The surface this binder covers is a patch of beta strands and flanking loops, rich in aromatic side chains and dotted with charges. It belongs to the MATH domain of the Arabidopsis thaliana MATH domain and coiled-coil domain-containing protein At3g58400. Every structure here is a model, and every binding outcome is a prediction drawn from such models, with nothing measured.

Here is the target: RSRSQNLITEMILLLRVSLHPFVVDGCKWCLTAYPKGYNFIGYLSLYLEVADNGSLPFGWRRHARYTLTLVNQNSKKSFQPNEVQEWFDDSIKWGCPSMFPLNEIHAKDSGFLVNGELKIVAEI

And here is the starting design, a 67-residue minibinder: MPEPIIPPDDELNPDFEPISLEEAERIARRYGLRPLRAYRGPDGELVFIVERRVGNETYPAVVIIRE

The binder's third strand pairs with the target strand around Lys93, while its long opening loop runs past target Pro81, Ser98 and Phe40. Each mutant is made from the best design so far, the incumbent, and ranked against it.

Does R66H reduce the binder's affinity for the target? No, predicted affinity seems steady. Binder Arg66, just past the third strand, forms a salt bridge with target Glu49, hydrogen bonds to the Asp90 backbone and rests against Ser91. Histidine retains only the backbone-to-backbone bond with Ser91. The arginine side chain therefore appears dispensable, however busy it looks. With nothing gained, the start remains the incumbent.

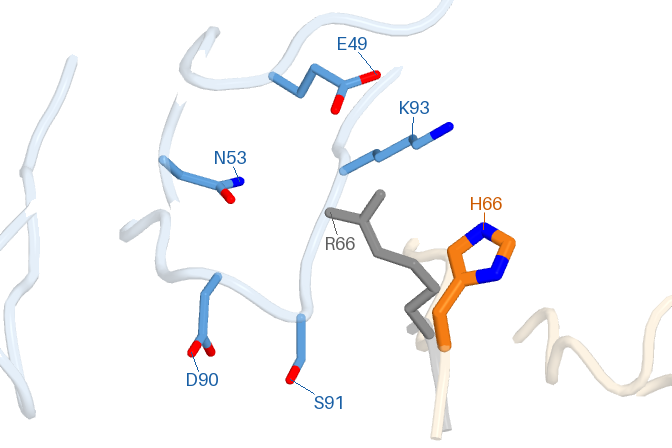
R66H, with the old side chain in gray, the new one in orange, and target residues including Glu49, Asp90 and Ser91 in blue. Dashes in these pictures mark polar contacts in a single prediction; a bond that most other predictions lack is treated as absent in the text.

Would P7S likely compromise the binder's hold on the target? Yes, the hold is predicted to weaken. Binder Pro7, in the opening loop, nestles against target Phe40, Tyr43 and Ser98. The mutant cannot be placed reliably on the target, so its contacts are unknown. Serine plausibly gives up both a nonpolar ring and the backbone stiffness that proline supplies.

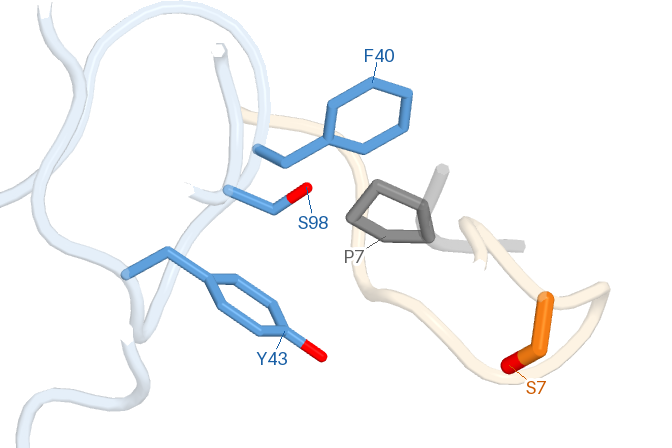
P7S laid onto the earlier design's pose, beside target Phe40, Tyr43 and Ser98.

Where does the F16R/L33A mutant stand relative to the incumbent? Far behind in predicted binding. Both binder residues sit in loops, Phe16 against target Tyr38 and Asn39, and Leu33 against target Trp94. The mutant's position is uncertain, but trading a ring for a charge and trimming a leucine probably uncovers aromatic surface in both places. We cannot say which edit costs more.

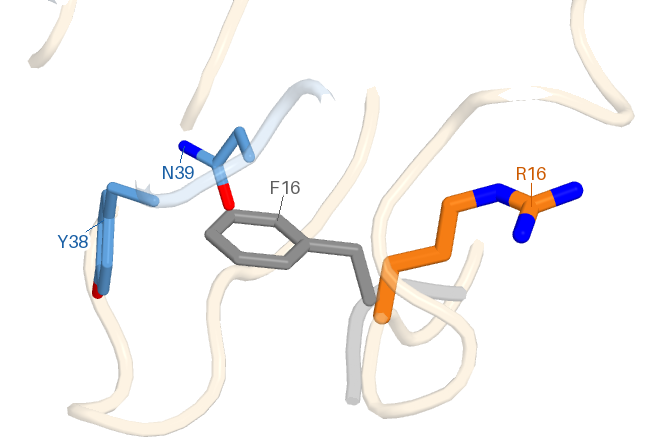
The F16R edit, with target Tyr38 and Asn39.

Does P7R leave the binder binding better or worse than the incumbent? Far worse, by prediction. Again no trustworthy arrangement emerges to show what replaces proline's contacts with target Phe40, Tyr43 and Ser98. A small polar residue and a long charged one have now both fallen short, which suggests that this spot prefers something compact, rigid and nonpolar.

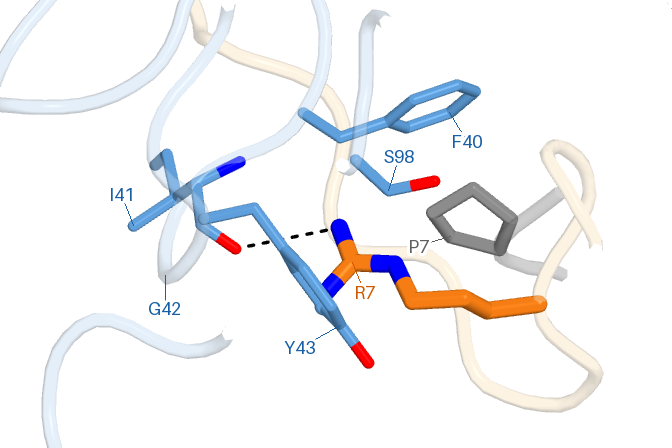
P7R among target Phe40, Ile41, Gly42, Tyr43 and Ser98.

Does I5A lower affinity for the target? No, modelled affinity rises. Binder position 5, in the opening loop, hydrogen bonds to target Ser98 through its backbone both before and after, so the local contacts do not explain the gain. The nearby chain end does shift: binder Met1 reaches target Phe100 and binder Glu3 engages Pro81 and Asn82, while binder Pro2 leaves Phe79. Perhaps a smaller side chain lets the loop settle more comfortably. I5A is carried forward.

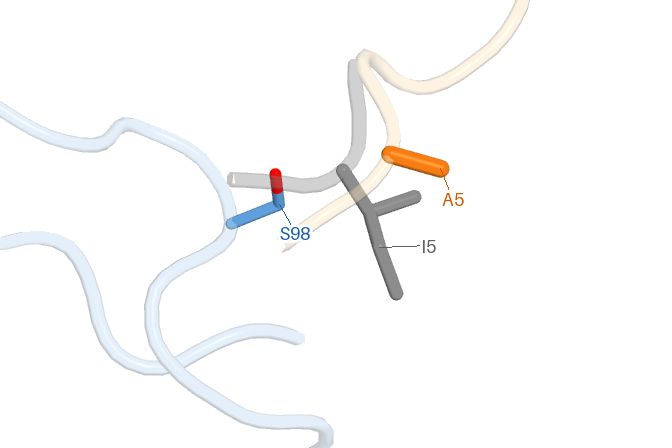
I5A next to target Ser98.

Would G41M be likely to loosen the binder's grip? Yes, a looser grip is expected. Binder Gly41, in the first strand, has no lasting contact with the target, and methionine reaches target Tyr38. Elsewhere, however, binder Met1 exchanges its packing against target Phe79 and Phe100 for a hydrogen bond to Asn82, and binder Glu3 comes off Pro81. Those losses may outweigh the added contact. The incumbent stays.

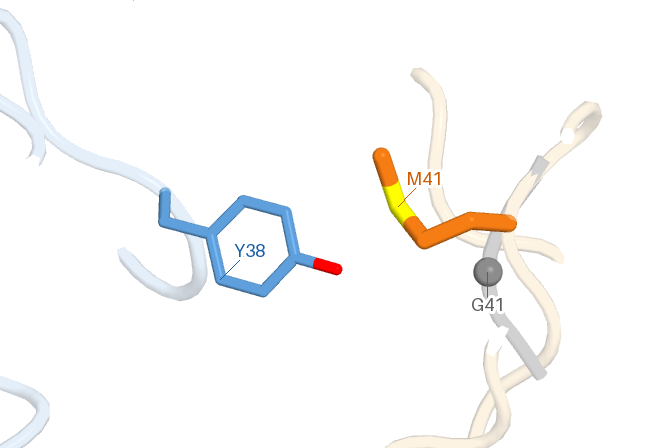
G41M beside target Tyr38.

Can you tell me where L12M/R52M ranks against the incumbent? A long way behind in computed binding. Binder Leu12, in the opening loop, leans on target Phe40. Binder Arg52, in the second strand, lies against target Trp94 and forms a salt bridge with Glu86. The mutant yields no dependable complex. Methionine cannot supply that charge pairing and is floppier than leucine, so either edit could be responsible.

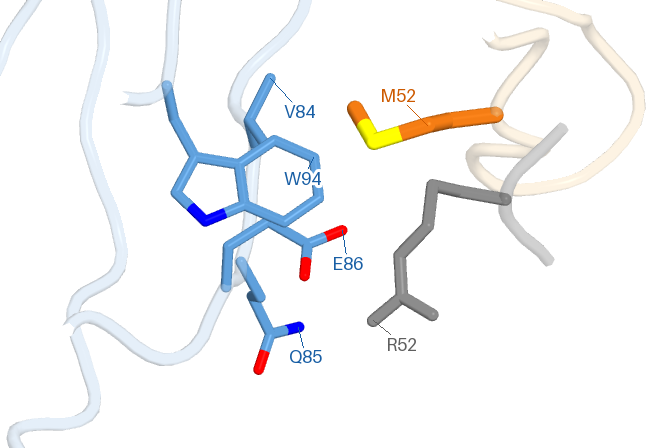
The R52M edit, with target Val84, Gln85, Glu86 and Trp94.

Is binding better or worse with V47L? Better, the prediction says. Binder Val47, in the second strand, only grazes target Tyr38 and Asn39. Leucine is one carbon longer and settles against Asn39, so it probably fills a small gap while keeping the position nonpolar. The chain end also rearranges, with binder Met1 gaining backbone bonds to target Gln80 and Asn82 as binder Glu3 loses contacts. V47L joins I5A in the incumbent.

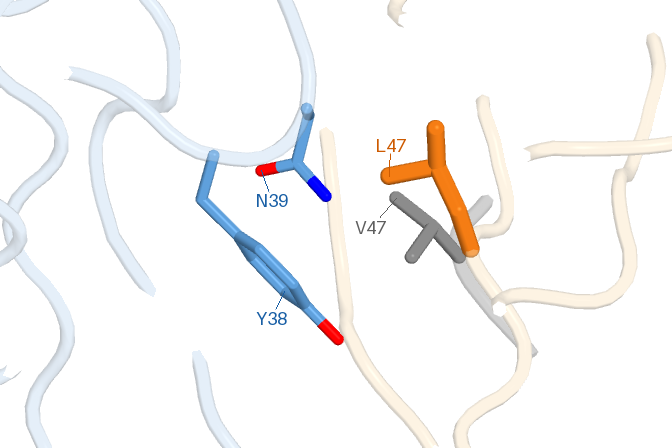
V47L alongside target Tyr38 and Asn39.

Does E11K cost the binder affinity? Yes, predicted affinity falls. Binder Glu11, in the opening loop, pairs its backbone with target Ile41 and hydrogen bonds to Tyr43. Lysine keeps the pairing but loses the tyrosine bond, as we might expect when a hydrogen bond acceptor becomes a donor. Binder Met1 also loses its backbone pairing with target Gln80 and Asn82, so the cost may not be wholly local.

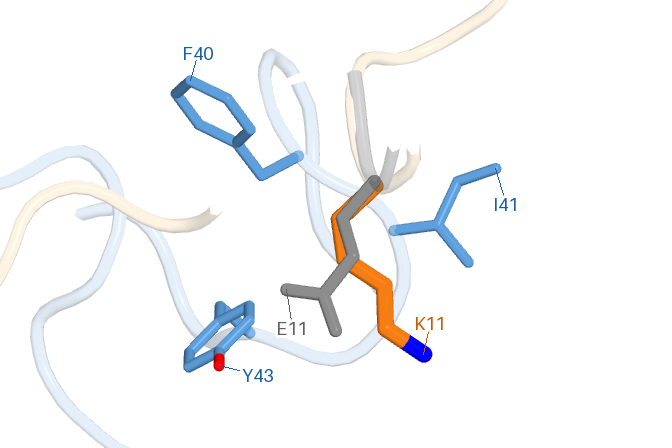
E11K near target Phe40, Ile41 and Tyr43.

Would M1T/D43V compromise the hold on the target? Yes, severely, according to the models. Binder Met1 lies against target Phe79 and Gln80 and makes backbone bonds to Gln80 and Asn82, whereas threonine merely rests on Asn82. Binder Asp43, in a loop, has no steady partner on the target, and valine just brushes Tyr38. Nearby, binder Glu45 loses its salt bridge to target Lys93. With both regions disturbed, neither edit can be singled out.

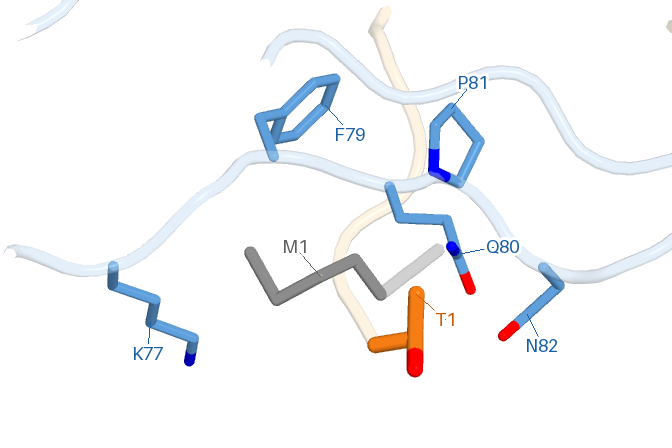
The M1T edit, with target Lys77, Phe79, Gln80, Pro81 and Asn82.

Where would you place P4I/G41M relative to the incumbent? Ahead of it in predicted binding. In the opening loop, binder Ile4 keeps proline's contacts with target Phe79, Pro81, Ser98 and Met99 and adds Cys96, a largely nonpolar patch that should suit isoleucine. Binder Met41, where glycine offered nothing, now reaches target Tyr34 as well as Tyr38. Binder Tyr31 also gains a hydrogen bond to target Asp89, and binder Asp43 a salt bridge to Arg16, though the bond from binder Glu11 to Tyr43 goes.

Since G41M alone ranks lower, it is tempting to credit P4I. But P4I is never tried alone, and V47L has arrived in the meantime, so the gain belongs to the pair in this setting. Both edits are carried forward.

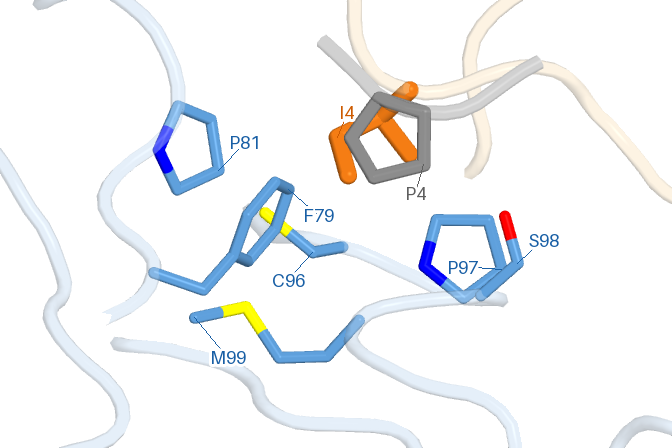
The P4I edit, with target residues including Phe79, Pro81, Cys96 and Met99.

Can you tell me whether I64Y leaves binding better or worse? Much worse, as modelled. Binder Ile64, in the third strand, fits against target Tyr34, Tyr47 and Lys93. Tyrosine keeps the backbone pairing with Lys93 and adds hydrogen bonds to Asn39 and Tyr47. Yet target Tyr34 loses touch with both this residue and binder Met41, and binder Tyr31 parts from Asp89. The larger ring seems to disrupt a fit that the new bonds cannot make up for.

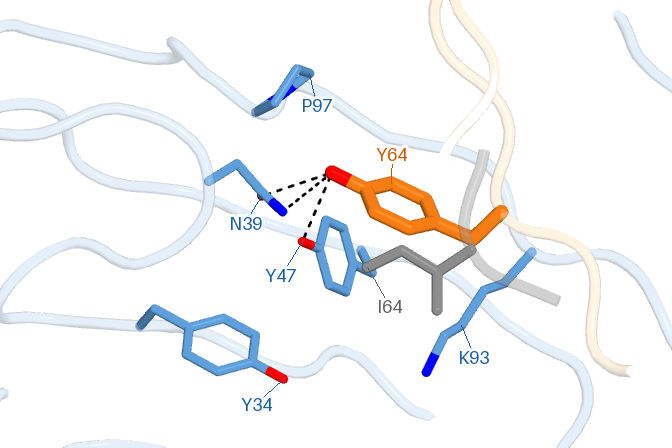
I64Y among target Tyr34, Asn39, Tyr47, Lys93 and Pro97.

Does V62L reduce affinity? Yes, computed affinity drops sharply. Binder Val62, also in the third strand, sits against target Tyr47 and Pro97. Leucine keeps Pro97 but trades Tyr47 for Phe40, and packing is lost elsewhere, including that of binder Met41 against target Tyr34. Valine's short, beta-branched shape probably suits both the strand and the available space. Notice that the same exchange helps at position 47, where valine scarcely reaches the target.

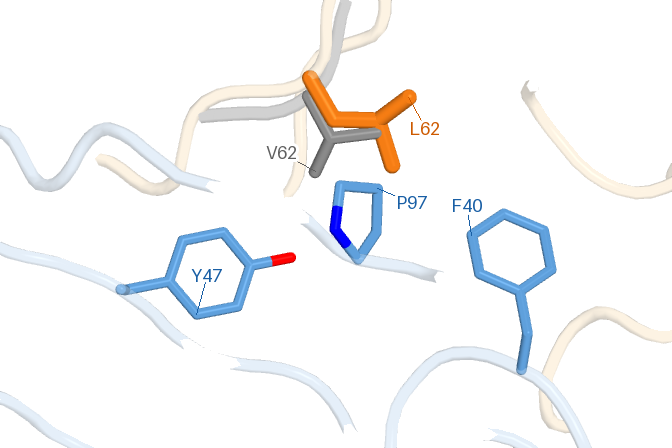
V62L with target Phe40, Tyr47 and Pro97.

Would R66E be likely to weaken the binder's hold? Yes, a weaker hold is predicted. Like histidine, glutamate keeps only the backbone bond to target Ser91 and gives up arginine's links to Glu49 and Asp90. Histidine loses those at no apparent cost in the starting design, so their absence is an incomplete explanation. More likely, a negative charge is unwelcome beside these acidic target residues.

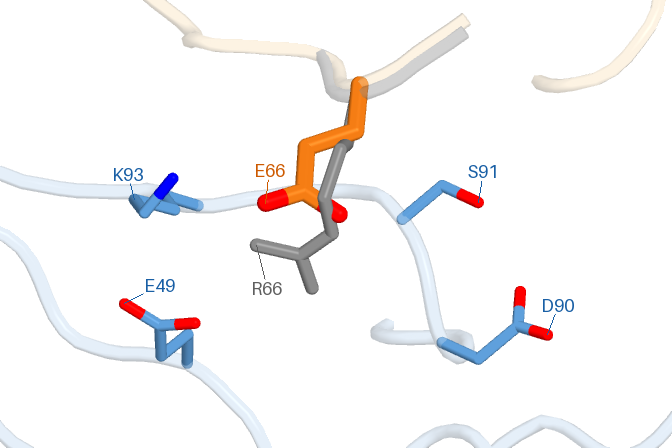
R66E near target Glu49, Asp90, Ser91 and Lys93.

How does the I64E mutant stand against the incumbent? Far behind in expected binding. Glutamate gains hydrogen bonds to target Asn39 and Tyr47, and even a salt bridge with Lys93. As with tyrosine, though, target Tyr34 loses its contacts with binder positions 64 and 41, and binder Tyr31 leaves Asp89. Both replacements put a polar group where isoleucine packs, and stripping water from that group may cost more than its bonds return.

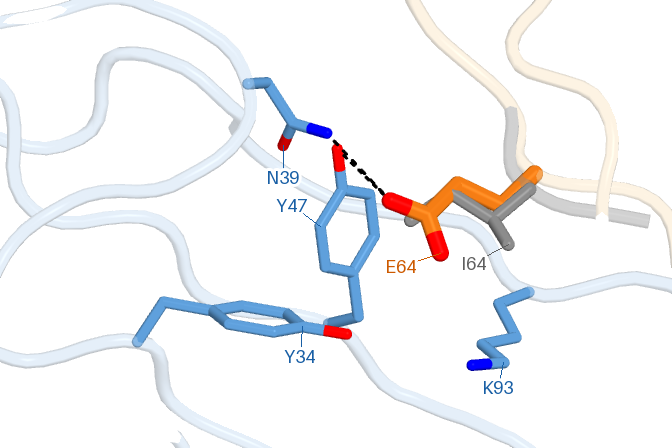
I64E with target Tyr34, Asn39, Tyr47 and Lys93.

Does L12W make for better or worse binding than the incumbent's? Far worse, in the prediction. Binder Leu12 rests on target Phe40, and tryptophan touches both Phe40 and Asn39. Back along the same loop, however, binder Ile4 loses target Phe79 and Ser98, and binder Pro7 loses Tyr43. The bulky ring may lever the loop out of place, and the incumbent keeps its leucine.

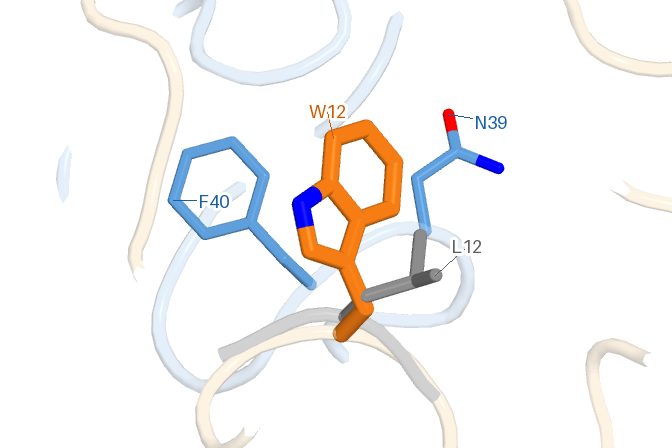
L12W beside target Asn39 and Phe40.

The best design overall is therefore P4I/I5A/G41M/V47L, which has a confidently modelled interface and is predicted to bind far better than the start.

Its sequence is: MPEIAIPPDDELNPDFEPISLEEAERIARRYGLRPLRAYRMPDGELLFIVERRVGNETYPAVVIIRE

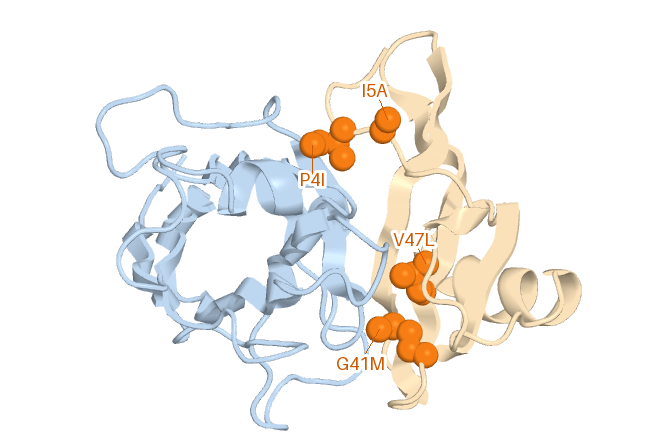
The whole final complex, with the target in pale blue, the binder in pale orange and the side chains that differ from the start as orange spheres.

So what does this target want from a binder? At the center, the predictions favor a strand that pairs with the backbone of target Lys93 and presents compact, beta-branched, nonpolar side chains: binder Val62 against Tyr47 and Pro97, and binder Ile64 against Tyr34 and Tyr47. In the binder's opening loop, they favor a rigid Pro7 and a moderately sized Leu12 around target Phe40, a small residue at position 5, and glutamate over lysine at 11. Leucine at binder position 47 reaches target Asn39, and Ile4 and Met41 are favored together as a way to extend nonpolar packing.

The predictions also support keeping binder Met1, Phe16, Leu33, Asp43 and Arg52, though that evidence comes only from paired edits. Position 66 accepts arginine or histidine but disfavors glutamate. Above all, the predictions argue against extra bulk at binder positions 12 and 62, and against polar or charged replacements at 7 and 64, even when a replacement brings new hydrogen bonds.